A phenylalanine juts from a helix of the target, a DUF357 domain-containing protein, at a site rich in aromatic side chains. The binder facing it is a helical miniprotein of 94 residues. Target and binder are modeled together, so every structure and outcome here is computed rather than measured.

The target sequence is: MDEKTRIEKDIIMFEENIKHINKKMLTNRQKKIVELASQYYEDTKYYTKKKDYFTAFGCVNYAHGLLDVILQTTTQRDEPYES

The starting binder is: PSRARRVLAFVESMYRGVEIVAEELGEEYRREAEAALDELLELAQRLVRRDPSLREDGGDPPDAGDLSDEERAEVQRILRRVNRAIARALRRLQ

Predicted structure:
Amino acid sequence: MDEKTRIEKDIIMFEENIKHINKKMLTNRQKKIVELASQYYEDTKYYTKKKDYFTAFGCVNYAHGLLDVILQTTTQRDEPYES
Amino acid sequence: PSRARRVLAFVESMYRGVEIVAEELGEEYRREAEAALDELLELAQRLVRRDPSLREDGGDPPDAGDLSDEERAEVQRILRRVNRAIARALRRLQ
């Protein structure tokens, strides 16, 4: 599997995972984190088109890490809340 | 901007992202994530030093092909540490 294909798989995974974000449940800080993740996701697509796969790979992995923070915080139904 | 500058700018943007997330997850996360990002910065600087075409005055580097397996593995290892720091912080908040 070449690097472009690996990155494109990660792009598809990000698109699937972001569907699980309920924006109504986000605080302003959490919205900023999702916006940051989405920006890195768009950067991933941009750098993939430019064949800059090192930067694209870094961007997509960071985007996933940021999104995972929010998914763990907002979709955990048995997680205790910490206000 | 040259590829070297893009790589370093990308790493810098990740530090800014850590600050945002640390407001949510706390200072222990910040320290752990920044330690991992310090390693990513060293990797980026090492890559720039090893590949003079990334540093040369000559405009943008040529189209970068595939990442080396070593580059990919090291970036993934570092980012897994950031993700583990996130997971640890979430467990502390439970």
């Amino acid at each position: 599997m070449d690097e472009k294909t690996r990155i494109e798989k990660d792009i598809i995974m990000f698109e699937e995972n972001i569907k699980h974000i309920n924006k109504k449940m986000l605080t302003n800080r959490q919205k900023k984190i999702v916006e940051l993740a989405s920006q890195y996701y768009e950067d991933t697509k941009y750098y993939t088109k430019k064949k800059d796969y090192f930067t694209a790979f870094g961007c997509v992995n960071y985007a996933h890490g940021l999104l995972d923070v929010i998914l763990q915080t907002t979709t955990q139904r048995d997680e205790p809340y910490e206000s | 901007p040259s590829r070297a500058r893009r790589v370093l700018a990308f790493v810098e943007s990740m530090y800014r992202g850590v600050e945002i997330v640390a407001e949510e997850l706390g200072e222990e996360y910040r320290r752990e994530a920044e330690a991992a990002l310090d390693e990513l910065l060293e990797l980026a600087q090492r890559l720039v030093r090893r590949d003079p075409s990334l540093r040369e005055d000559g405009g943008d580097p040529p189209d970068a092909g595939d990442l080396s397996d070593e580059e990919r593995a090291e970036v993934q290892r570092i980012l897994r540490r950031v993700n583990r720091a996130i997971a640890r912080a979430l467990r502390r908040l439970q």

Mutations are always in the binder, and each variant is built on and compared with the best design so far.

What happens when M14W and Q94F are made together? The pair is predicted to be harmful. Binder Met14 lies against target Tyr62, while Gln94, at the end of the binder, has no steady partner. The variant cannot be placed reliably on the target. Tryptophan may be too bulky beside Tyr62, but neither mutation is tested alone.

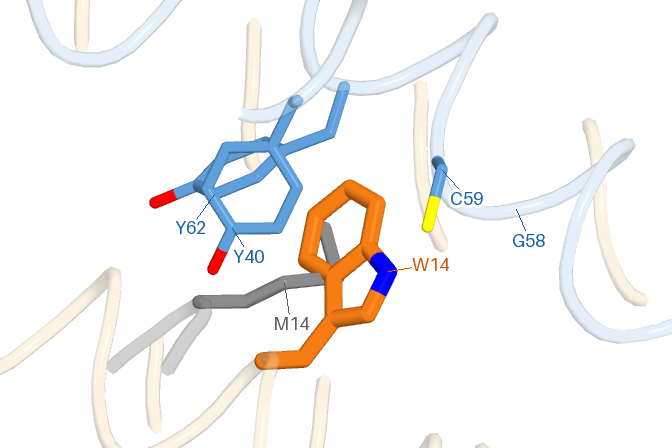
M14W near target Tyr40, Gly58, Cys59 and Tyr62, with the old side chain in gray, the new one in orange and target residues in blue. Only one of the repeated predictions is pictured each time, with dashes for its possible hydrogen bonds; the text follows the consensus of the predictions, so the two can differ.

How do E23Q and D63T fare, each removing a negative charge? They are predicted to be harmless, with no clear gain. Binder position 23 makes no lasting contact either way, and Thr63 only grazes target Lys51 and Tyr53, where Asp63 had no steady partner. Both seem peripheral, and the starting design stays.

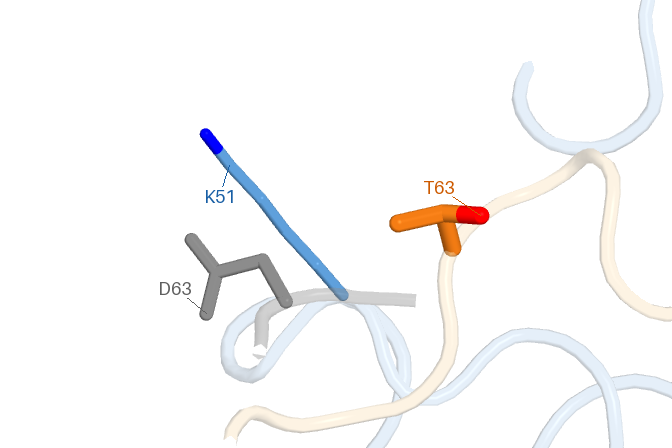
D63T beside target Lys51.

What about S13G with I86K? This combination is expected to hurt. In the starting design, binder Ser13 shares a backbone hydrogen bond with target Tyr40 and Ile86 rests on target Val69; afterward the binding arrangement is uncertain. Glycine may loosen the first helix, or lysine may bring charge to a nonpolar patch.

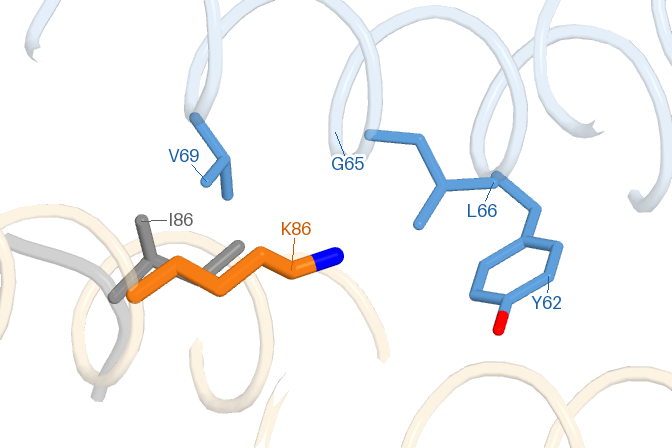
I86K near target Tyr62, Gly65, Leu66 and Val69.

What follows from G17D and R72K? Together they are predicted to strengthen binding, and both are carried forward. Binder Gly17 only brushes target Leu36 and Tyr62, whereas Asp17 lies against target Tyr40 and hydrogen-bonds to it. Binder Lys72 keeps the arginine's salt bridge to target Glu3 and its contact with Phe57, but in this model no longer crowds the positive target Arg6. Either change could account for the gain.

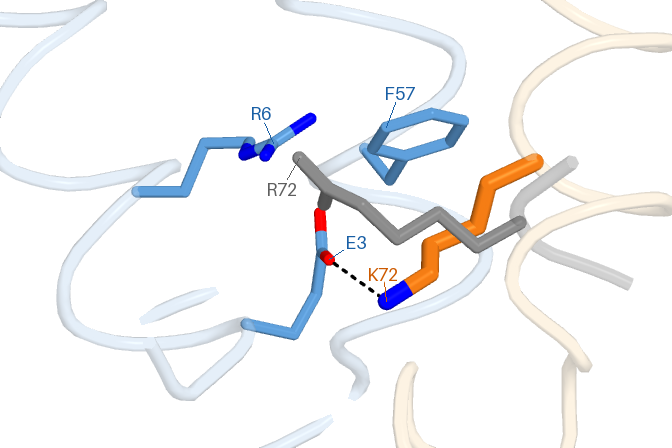
R72K with target Glu3, Arg6 and Phe57.

Suppose D17L and N83W replace polar side chains with nonpolar ones? The result is computed to be strongly unfavorable, with no dependable model of the complex. Leucine cannot make binder Asp17's hydrogen bond to target Tyr40. Binder Asn83 sits against target Tyr62 and Gly65, where the helices may be too close to admit tryptophan.

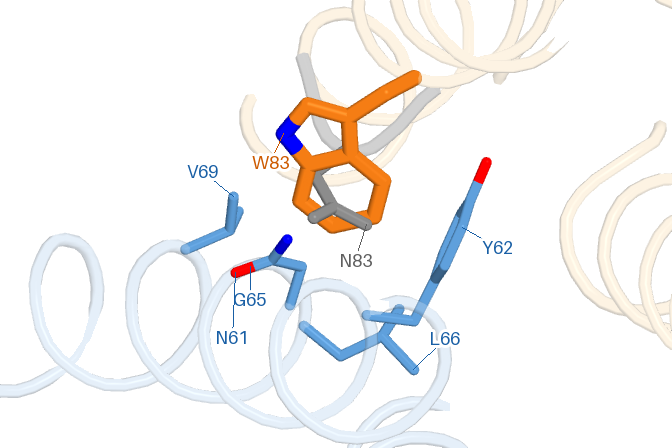
N83W among target Asn61, Tyr62, Gly65, Leu66 and Val69.

What does L79S do alone? It is predicted to weaken binding. Leu79, on the binder's third helix, covers target Gly58 and Asn61, but serine reaches only Asn61. Binder Phe10 also loses Gly58, and new contacts from binder Leu43 and Lys72 do not compensate. Glycine leaves a hollow on a helix surface, which leucine probably fills better.

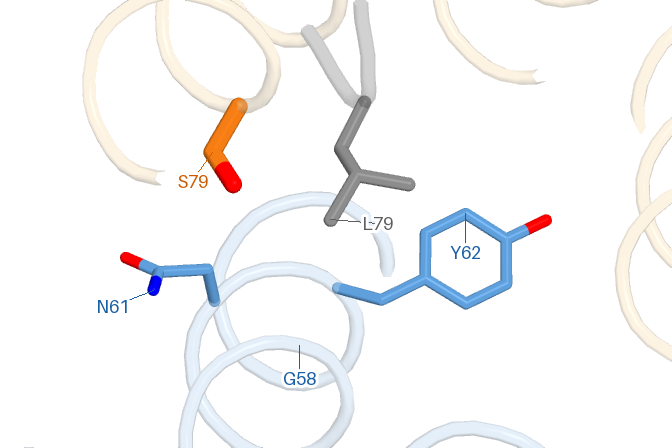
L79S facing target Gly58, Asn61 and Tyr62.

Where do Q76L and I86T lead? They are expected to help, and both join the best design so far. Binder Gln76 touches target Phe57 and hydrogen-bonds to target Asn61 and Ser83; leucine gives up those bonds and lies against Phe57 and Asn61. Binder position 86 trades target Val69 for Ile33. Nonpolar cover for the Phe57 ring is a plausible benefit, though the credit cannot be divided.

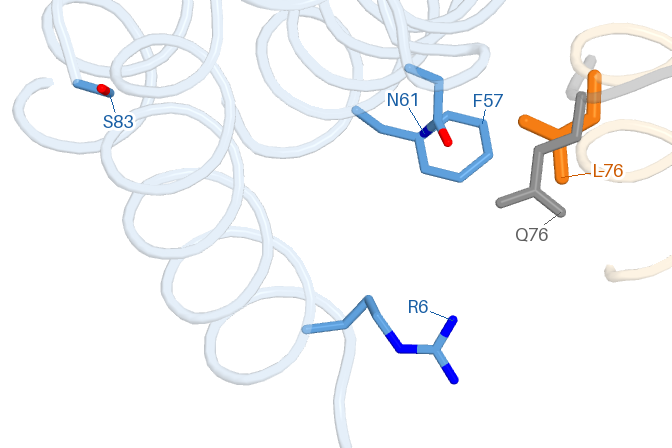
Q76L near target Arg6, Phe57, Asn61 and Ser83.

What is the effect of D17F with Q94L? The pair is predicted to impair binding severely, and the binder finds no well-defined placement. Binder Gln94 only skims target Thr73, while Asp17 nestles against target Leu36 and Tyr40 and hydrogen-bonds to the latter. A large ring lacking that bond is the likelier cause, though this is an inference.

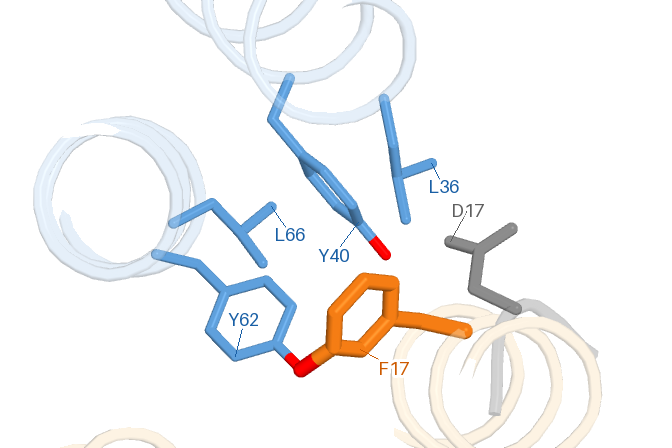
D17F among target Leu36, Tyr40, Tyr62 and Leu66.

How does the interface take the larger side chains of V75W and T86L? They are computed to be unfavorable. Binder Trp75 adds target Phe54 to valine's contact with Phe57, Leu86 adds target Val69 to Ile33, and binder Leu90 also reaches Ile33. Yet binder Leu79 slips off target Gly58. The extra bulk may shift the third helix, so added contact need not mean a better fit.

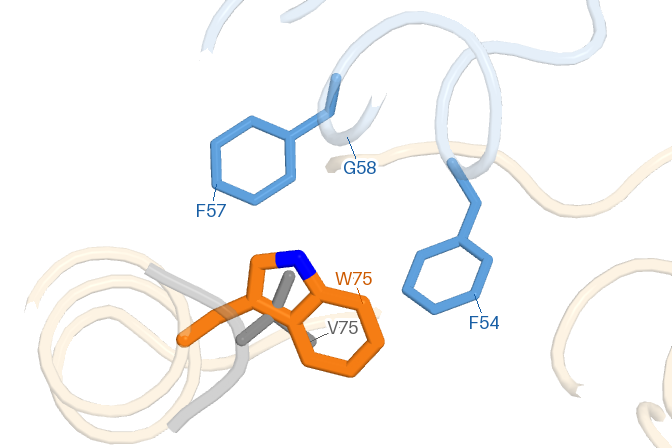
V75W against target Phe54, Phe57 and Gly58.

What comes of E24I? It is predicted to be very harmful. Glu24, on the binder's first helix, forms a salt bridge with target Lys32 and a backbone hydrogen bond with target Arg29. Isoleucine touches both but keeps neither bond, and binder Asn83 and Thr86 lose target Tyr62 and Ile33, respectively. The negative charge apparently anchors this end of the interface.

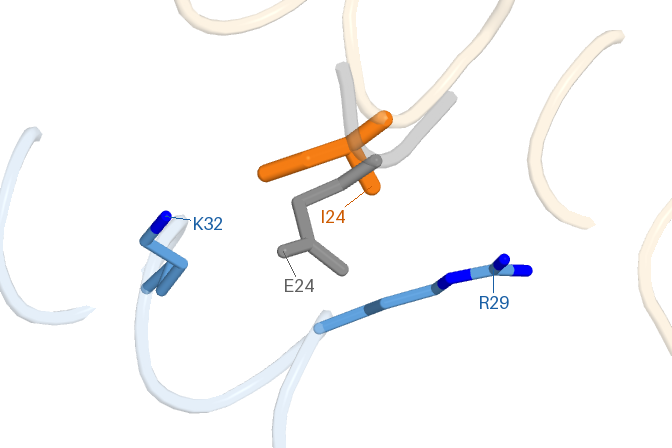
E24I beside target Arg29 and Lys32.

And V7L combined with K72Y? These are expected to hurt. Binder position 7 touches target Phe54 as either valine or leucine. Binder Tyr72 keeps target Phe57 but turns the salt bridge with Glu3 into a hydrogen bond, and binder Thr86 loses target Ile33. The missing charge is a reasonable suspect, although Leu7 may contribute.

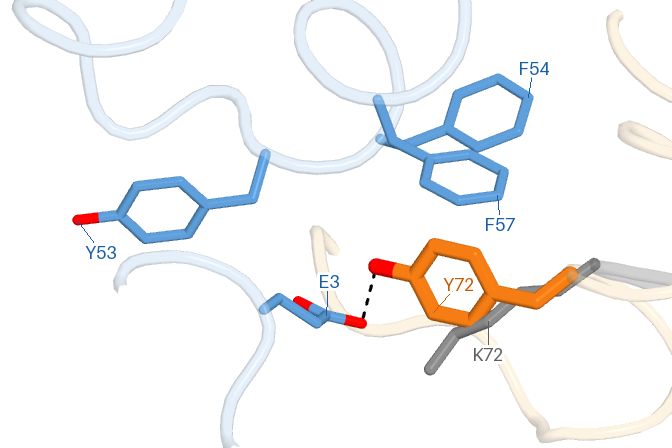
K72Y near target Glu3, Tyr53, Phe54 and Phe57.

What if D17L is paired with P61W? Binding is predicted to weaken sharply, and the complex is no longer modeled with confidence. Pro61, in a binder loop, has no steady target contact, whereas Asp17 supplies the hydrogen bond to target Tyr40. Every variant with a large nonpolar residue at 17 has fared badly, which suggests a poor fit there, though each carries a second mutation.

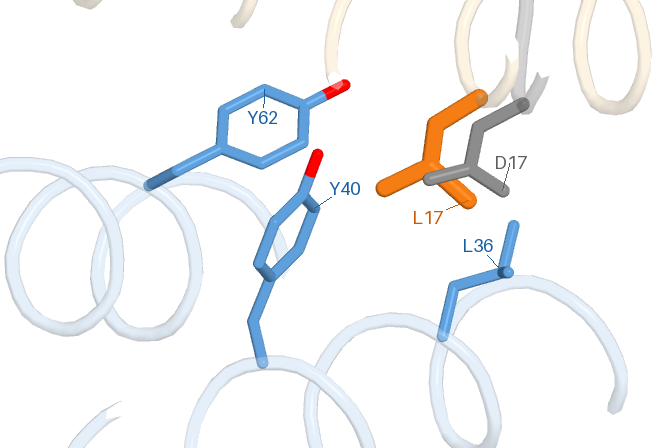
D17L with target Leu36, Tyr40 and Tyr62.

How does L25A perform alongside A64F? The two are computed to be highly unfavorable, leaving the binder's position unresolved. Binder Leu25 lightly touches target Arg29 and Ile33, and the loop residue Ala64 tucks against target Tyr53. Phenylalanine may not fit that space, or losing leucine may weaken the binder's own fold.

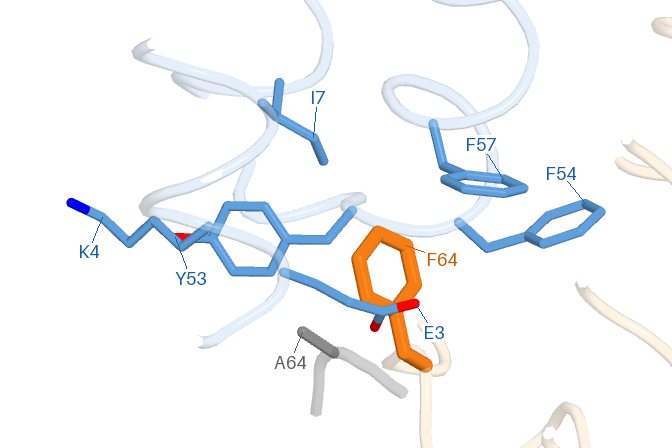
A64F near target Glu3, Tyr53, Phe54 and Phe57.

What does R6Y bring? It is predicted to improve binding greatly and is carried forward. Binder Arg6 forms a salt bridge with target Asp52, while tyrosine merely brushes Asp52 and Thr55, so its own contacts do not explain the gain. However, binder Pro61 now meets Asp52 and binder Ala64 meets target Glu3. Replacing the arginine may let the binder's loop settle closer.

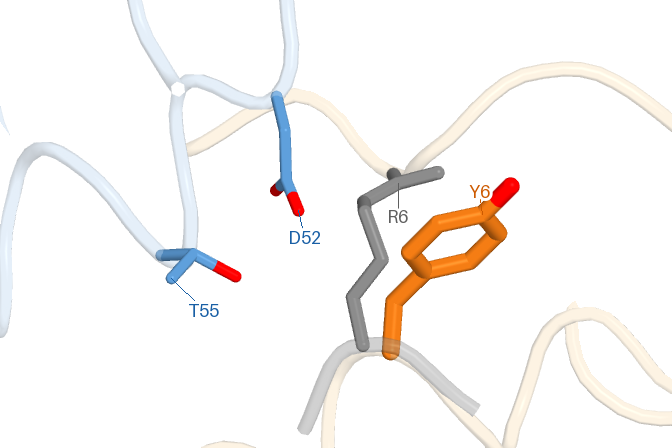
R6Y beside target Asp52 and Thr55.

What changes with L93R? The mutation is predicted to be harmless but no advance, and it is not kept. Binder Leu93 leans on target Arg29, which the like-charged arginine hardly reaches. Binder Ala89, Leu90 and Gln94 take up contact with Arg29, perhaps offsetting the loss.

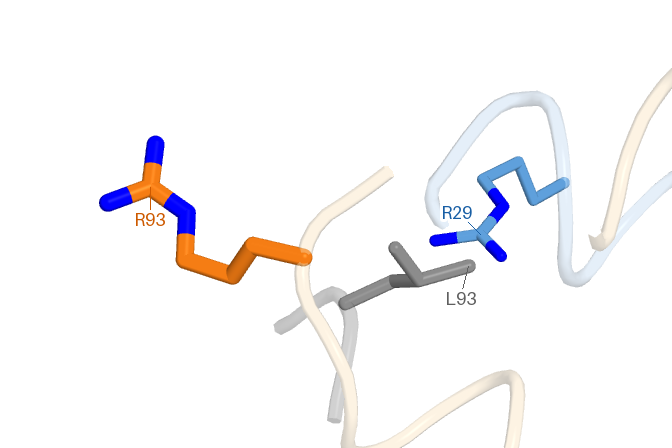
L93R next to target Arg29.

What do L47Q and L76A do together? They are expected to hurt badly. Binder position 47, on the second helix, loses its faint contact with target Phe54. Binder Ala76 loses leucine's contact with target Phe57 and scarcely reaches Asn61. The loop contacts gained with Tyr6 also vanish, though binder Phe10 picks up target Tyr40. Uncovering Phe57 may be costly, but Gln47 could also disturb the binder's core.

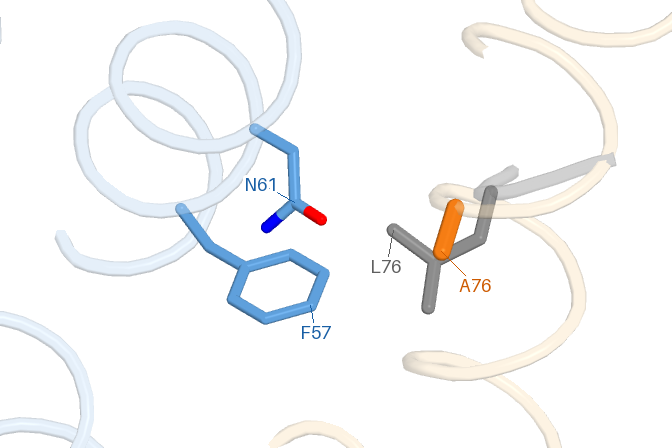
L76A facing target Phe57 and Asn61.

How does T86L fare by itself? It is predicted to impair binding. As before, binder Leu86 adds target Val69 to threonine's contact with Ile33, while binder Leu79 leaves target Gly58. The smaller threonine may seat the helix better, and this mutation could suffice to explain the earlier result with V75W.

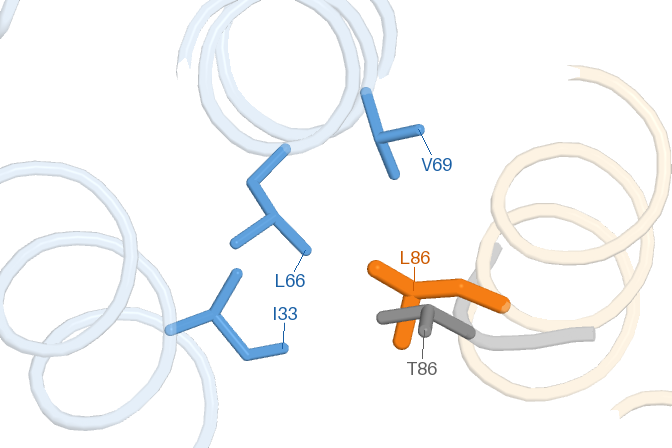
T86L with target Ile33, Leu66 and Val69.

What results from K72V? A large loss of binding is predicted. Valine still touches target Phe57 and removes binder Lys72's like-charge encounter with target Arg6, but it forfeits the salt bridge to target Glu3. Together with the tyrosine variant, this suggests that pairing with Glu3 outweighs the repulsion.

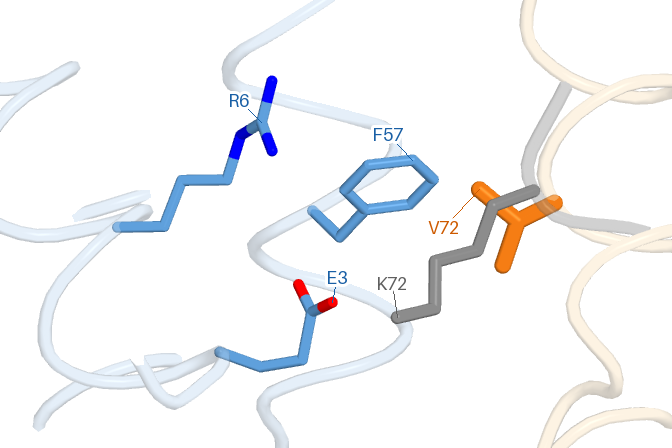
K72V near target Glu3, Arg6 and Phe57.

What about N83T? It is computed to be neutral and is not adopted. Binder Thr83 meets target Tyr62, Gly65 and Leu66 just as asparagine does, so a similarly compact side chain seems to serve. Binder Leu47 gains target Phe54, while binder Leu79 loses target Gly58, showing that this loss does not always bring a predicted penalty.

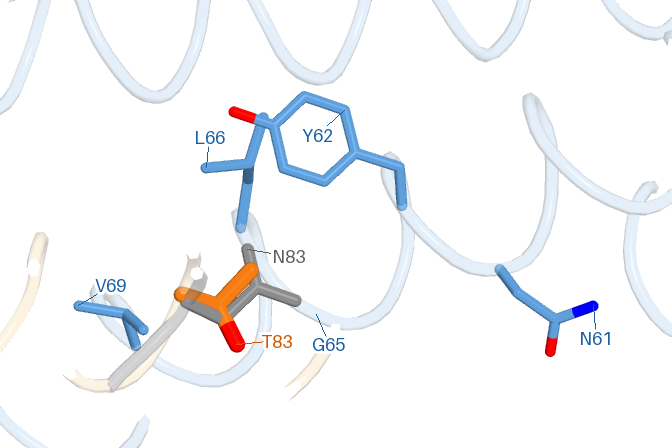
N83T among target Asn61, Tyr62, Gly65, Leu66 and Val69.

The best design overall carries R6Y, G17D, R72K, Q76L and I86T. It is predicted to bind far better than the starting design, with a confidently modeled interface.

Its sequence is: PSRARYVLAFVESMYRDVEIVAEELGEEYRREAEAALDELLELAQRLVRRDPSLREDGGDPPDAGDLSDEEKAEVLRILRRVNRATARALRRLQ

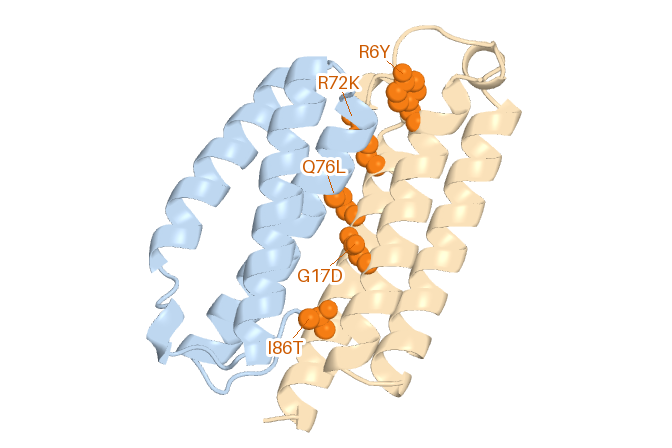
The whole final complex, with the target in pale blue, the binder in pale orange and side chains that differ from the start as orange spheres.

The predictions favor a nonpolar center with polar anchors around it. Binder Val7, Phe10 and Leu67 cover target Phe54, Val75 and Leu76 cover Phe57, Phe10 and Leu79 lie over Gly58, and Met14 meets Tyr62. Around them, the models favor a negative residue at binder position 24 for target Lys32, a long positive one at 72 for target Glu3 and, less certainly, aspartate at 17 for target Tyr40. Compact side chains suit binder positions 83 and 86, and tyrosine is preferred to arginine at 6, even at the cost of a salt bridge.

The predictions argue against removing the charges at binder positions 24 and 72, shrinking Leu79 to serine, or placing leucine at 86. On the weaker evidence of paired mutations, they also discourage alanine at 76 and bulky side chains at 14, 17, 64 and 83.